Side-chain substitutions in a minibinder against an archaeal DNA-binding protein

The starting design was a helical minibinder of 85 residues that laid its first and third helices against a largely helical surface of its target, a DNA-binding protein from Archaea. All structures and outcomes described here were computed, and remain unverified by measurement.

Target sequence: MPKWMMGEMRNLRALMMLLKPLLAEPRRSIIKILSEGVKGTNEIYQALQERGLNMPRSTLYYHLSALEDAGIIEMAGYREEGGGAPEKLWKLKVRKIGIDLVTGEVFKE

Starting design: PSEDEREEERIVRALRPFFTANVRNLVSKAIDYAGDEEFTRKARALERKYLRALREAKDVDELFDIMFEFLDALTAFIKDFERSQ

At the centre of the interface, binder residues F18, F19, L26, F64, M67, F68, L71 and L74 covered a hydrophobic strip that included target M9, L12, M16, L19 and L23. Alongside it, binder K29, D65 and D72 formed salt bridges with target E8, K20 and R13, respectively. At one end, binder Y33, T75, I78 and E82 met the target's N-terminal residues. At the other, binder D4 and E7 paired with target K32.

A double substitution, L26K/M67Y, was made to the binder, and the predicted outcome for binding was a large decline. L26 had rested against target M9, whereas the lysine formed a salt bridge with target E8. The tyrosine kept the methionine's contact with target M16 and added L12, but binder F18 lost target L12 and L15, and binder I11 lost target L23. A charge in a hydrophobic site, crowding by the aromatic ring, or both may have been responsible. The starting design remained the running best.

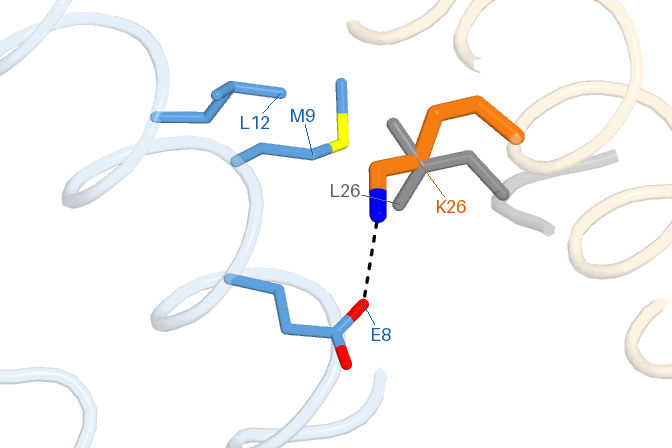
L26K beside target E8, M9 and L12, with the old side chain in gray, the new one in orange and target residues in blue. In every panel, a dashed line is a polar contact in that particular model; the text goes by what most predictions agree on, which may be fewer bonds.

Variant E8A/V60F/F68I was on a par with the running best in predicted affinity. Binder position 8 only grazed target R28 with either side chain. F60 extended the valine's contact with target L23 to A24, while I68 retained target M16 and M17 but no longer reached R13. Binder F18 also lost target L12 and L15. Gains and losses may have offset each other, and the substitutions were not kept.

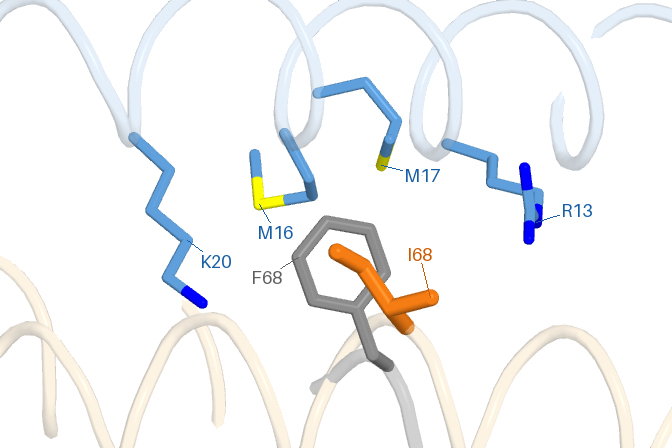
F68I with target R13, M16, M17 and K20.

E8D appeared inconsequential for predicted binding. The aspartate formed a salt bridge with target R28, which the glutamate had scarcely reached. Exposed ion pairs compete with water and often contribute little, which may explain why this one left the running best unchanged.

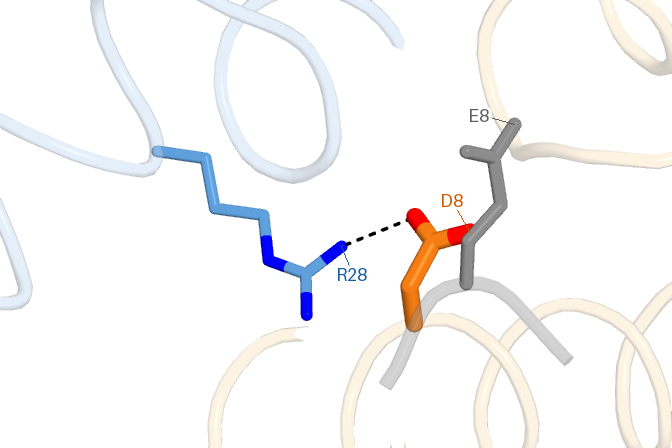
Binder E8D beside target R28.

The binder was next altered by D4W/D72Y, with no appreciable change in predicted binding. The tryptophan exchanged the salt bridge to target K32 for packing against target S29, K32 and R51. The tyrosine gave up the bridge to target R13 and found no lasting partner, while binder E8 gained a bridge to target R28. The new contacts may have compensated for the lost ion pairs. Neither substitution was retained.

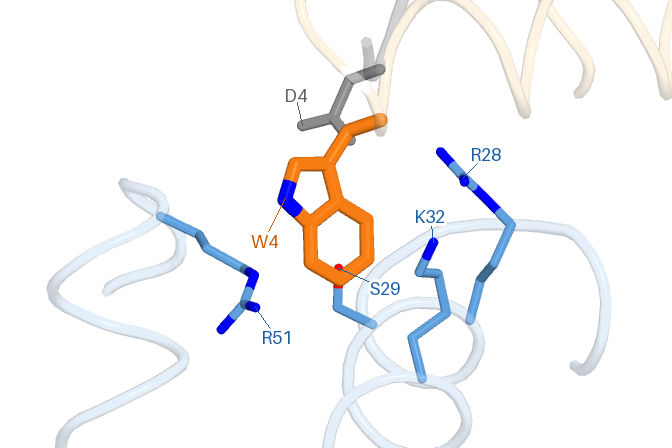
D4W among target R28, S29, K32 and R51.

Variant F64L/D72E/L74I matched the running best in predicted affinity. F64 had spanned target M16, L19, K20 and L23, of which the leucine reached only M16 and K20. The salt bridge from position 72 to target R13 dwindled to a marginal contact, I74 stayed against target M9, and binder D61 acquired a bridge to target K20. A smaller hydrophobic residue thus seemed acceptable at position 64, although the variant was not carried forward.

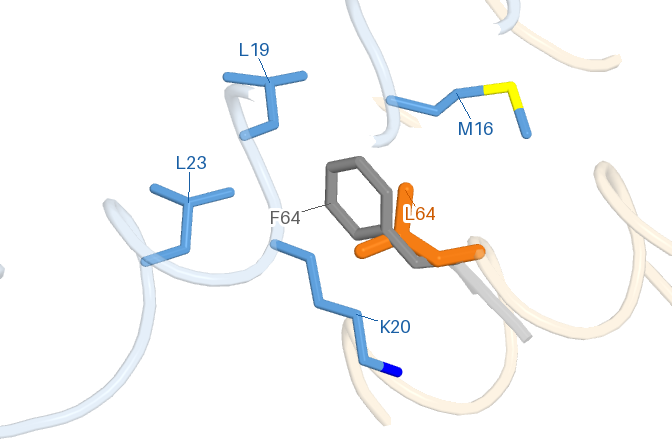
F64L facing target M16, L19, K20 and L23.

F18N/L71A appeared detrimental to predicted binding. F18 had lain against target L12 and L15, but the asparagine made no stable contact. L71 had been seated among target M9, L12, R13 and M16, whereas the alanine kept only R13, with which it also made a backbone hydrogen bond. New contacts from binder M67 and T75 did not make up the difference. Reduced coverage of the hydrophobic strip was the likely cause, though the cost could not be assigned to either substitution alone. Both were discarded.

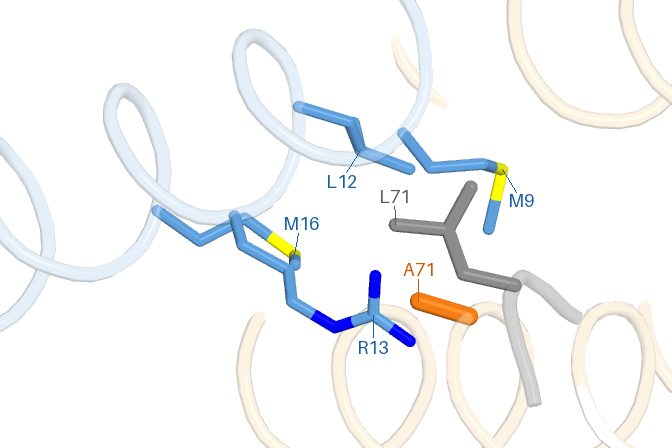
L71A with target M9, L12, R13 and M16.

When F64L/M67G was introduced, predicted binding was essentially unchanged. The leucine again lacked the phenylalanine's contacts with target L19 and L23, and the glycine kept only a trace of the methionine's contact with target M16. Because glycine removes the side chain entirely, this suggested that M67 was dispensable, perhaps because binder F19, F68 and L71 also covered target M16. The starting design was retained.

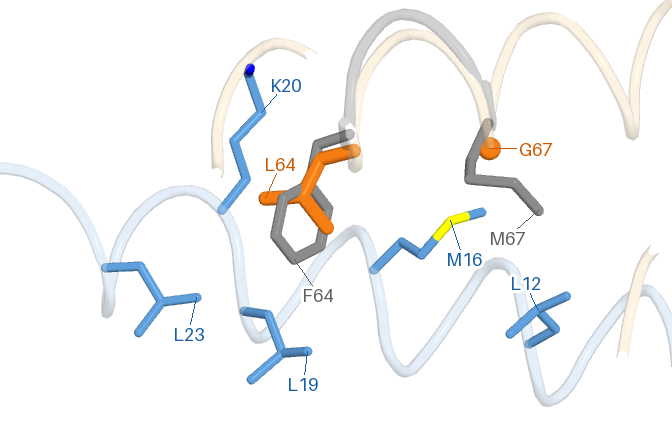
F64L/M67G opposite target L12, M16, L19, K20 and L23.

Variant K29F gave parity in predicted affinity. The lysine had lain along target W4 and E8 and formed a salt bridge with the latter. The phenylalanine sat against target W4 and M5 instead. Nearby, binder Y33 gained a hydrogen bond to the backbone of target M1, while binder T75 lost contact with that residue. Aromatic packing seemed an even trade for the ion pair, and K29 stayed in place.

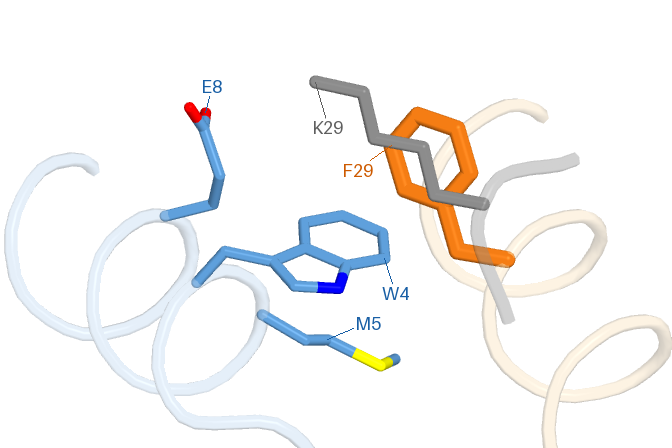
K29F beside target W4, M5 and E8.

N22Y/Y33F/M67S appeared to have little bearing on modelled binding. Y22 kept the asparagine's contact with target L12 and reached I99, F33 added target M1 to the existing contact with P2, and S67 still met target M16. Serine, like glycine before it, was tolerated at position 67 in combination with other substitutions. The wider aromatic contacts brought no net advantage, and the variant was set aside.

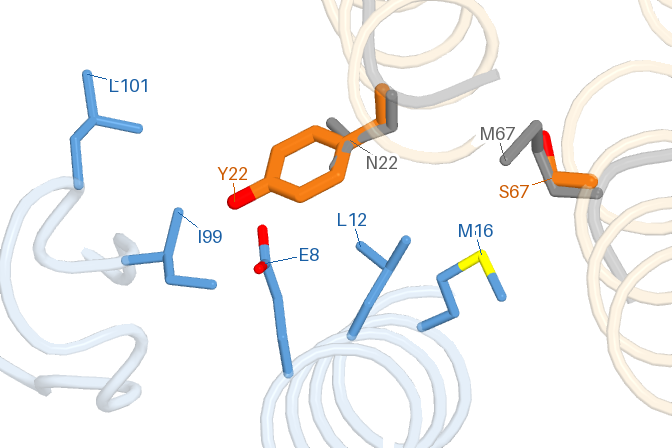
N22Y/M67S with target E8, L12, M16, I99 and L101.

A single substitution, D4P, was made, and the predicted outcome for binding was an improvement. The aspartate's salt bridge with target K32 gave way to contact between the proline and target R51. Binder E7 also gained a salt bridge with R51, and binder I11 settled against target R28. Tryptophan at position 4 had reached R51 in a variant with no net benefit, so that contact was probably not the whole explanation. Proline restricts the backbone and is often accommodated near the start of a helix, and it may have positioned the following residues more favorably. The D4P design became the running best.

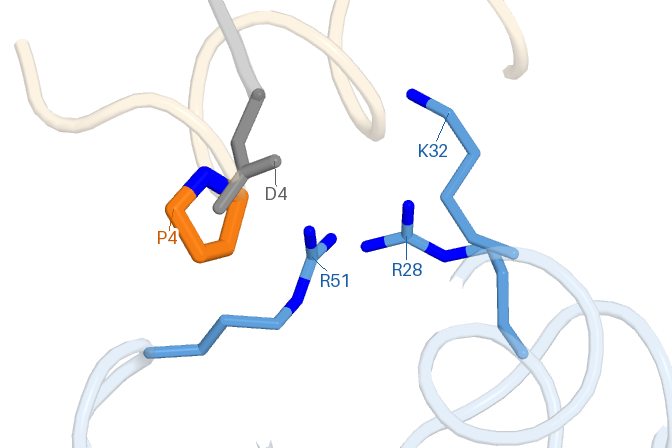
D4P near target R28, K32 and R51.

Variant E8D/D32A/E38D showed a loss of predicted affinity relative to the D4P design. None of these binder positions held a persistent target contact before or after substitution, so their own contacts did not explain the result. However, binder P4 and E7 lost their interactions with target R51, and binder I11 lost target R28. This undid the contacts that had accompanied the proline and suggested an indirect effect on the first helix. The variant was dropped.

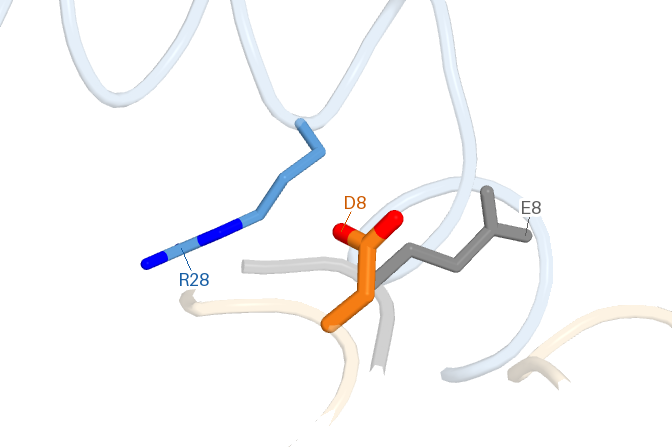
Binder E8D shown with target R28.

R13A/V60S/D61Q appeared beneficial to predicted binding. Binder position 13 had no steady target partner in either form, and the serine largely surrendered the valine's contact with target L23. D61 had only brushed target K20 and A24, whereas the glutamine lay against K20 and hydrogen-bonded to both its side chain and its backbone. Elsewhere, binder E8 gained a salt bridge with target R28, while binder P4 and E7 lost their links to target R51. Glutamine is longer than aspartate and can donate as well as accept hydrogen bonds, making it a plausible source of the gain, although it was never tested alone. All three substitutions joined D4P in the running best.

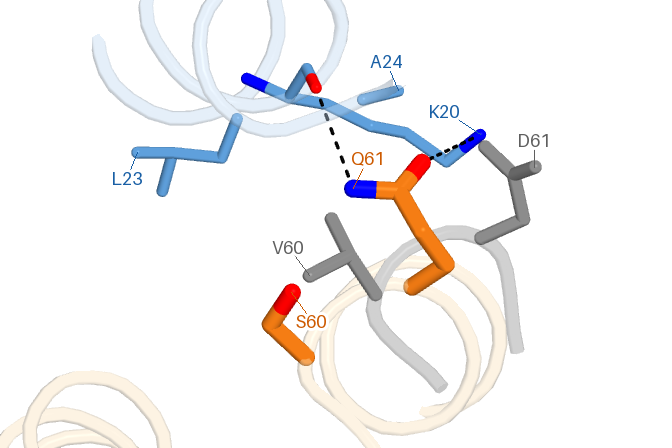
V60S/D61Q beside target K20, L23 and A24.

E9Q was then applied to this design, and the predicted result was no change in binding. Neither glutamate nor glutamine at binder position 9 engaged the target consistently, which fitted the indifference to removing this charge. The running best stayed as it was.

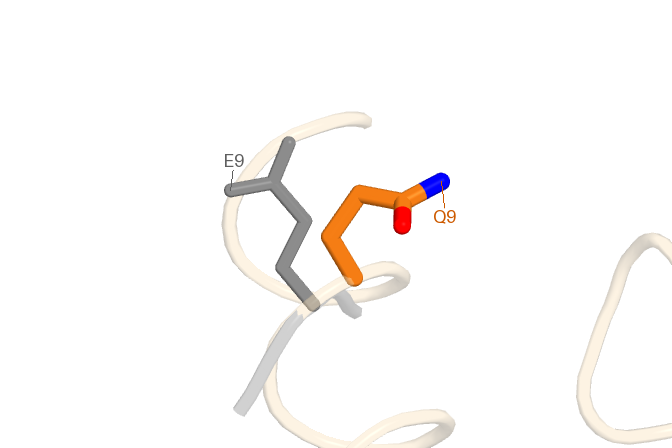
E9Q in the binder, with no target residue near enough to be drawn.

Variant I78F was level with the running best in predicted affinity. The phenylalanine met target M1 and M5, as the isoleucine had. Binder A30 gained contact with M5, but binder Y33 and T75 lost their packing against M1. The larger ring seemed merely to redistribute contacts around the target's N-terminus, and it was not adopted.

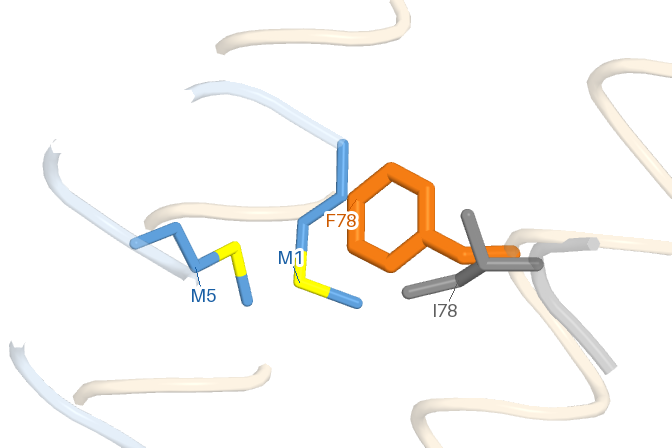
I78F with target M1 and M5.

E8D/E9Q appeared favorable for predicted binding. Binder E8 had formed a salt bridge with target R28, whereas D8 only skimmed target L23, and position 9 still had no stable contact. Around them, binder E3 gained a salt bridge with target R51 and binder P4 returned to that residue. Binder E7 came to lie against target R28 and lost its bridge to K32, and binder F18 lost target L15. Since E9Q alone had been neutral in the same design, E8D made the difference, at least in the presence of Q9. Its earlier appearances in a neutral and a poorer variant suggested a context-dependent adjustment of the helix more than a general preference for aspartate. Both substitutions entered the running best.

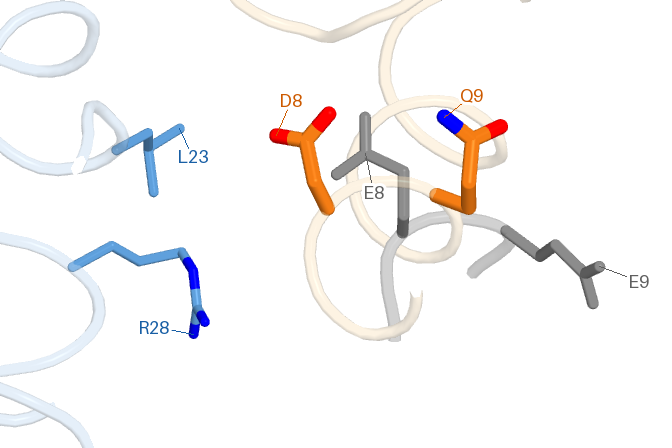
Binder E8D/E9Q with target L23 and R28.

The substitutions E7F/A30S were made, and predicted binding stayed about the same. The phenylalanine preserved packing against target R28 and added L23, but forfeited the glutamate's salt bridges with target R28 and R51. The serine made fuller contact with target M5 than the alanine had. Binder E3 picked up a bridge to target R28 and binder F18 regained target L15, while binder P4 lost target R51. These exchanges apparently balanced, and the variant was not kept.

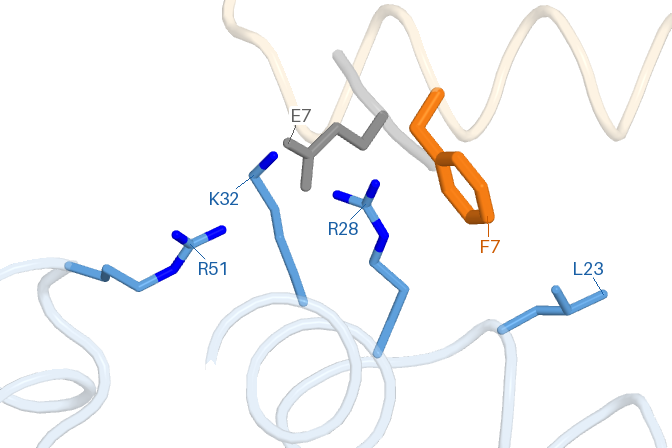
E7F among target L23, R28, K32 and R51.

The best design overall carried D4P/E8D/E9Q/R13A/V60S/D61Q. It was predicted to bind far better than the starting design, and its interface was modelled with confidence.

Final design: PSEPEREDQRIVAALRPFFTANVRNLVSKAIDYAGDEEFTRKARALERKYLRALREAKDSQELFDIMFEFLDALTAFIKDFERSQ

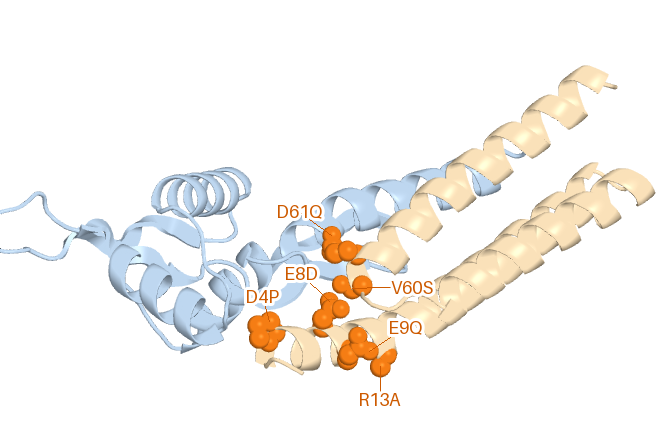
The whole final complex, with the target in pale blue, the binder in pale orange and side chains that differ from the start as orange spheres.

Taken together, the predictions favored a binder that kept hydrophobic side chains over the target's methionine- and leucine-rich strip. Binder F18, F19, L26, F64, F68, L71 and L74 provided much of this cover, with I78 against target M1 and M5. Leucine at 64, isoleucine at 68 or 74, phenylalanine at 78 and small residues at 67 all occurred in neutral variants. The flanking salt bridges from binder K29 and D72 could also be traded without net predicted cost.

The predicted gains arose towards one end of the interface. They favored proline at binder position 4 and, within the combinations tested, a hydrogen-bonding glutamine at 61 facing target K20 and the D8/Q9 pair, with acidic binder E3 near target R51 and binder E7 near target R28 and R51. Added aromatic bulk gave no net improvement in any variant. The predictions argued against pairing a charge at binder position 26 with a bulky ring at 67, against making 18 and 71 small or polar together, and against assuming that substitutions without direct target contact would leave the interface undisturbed.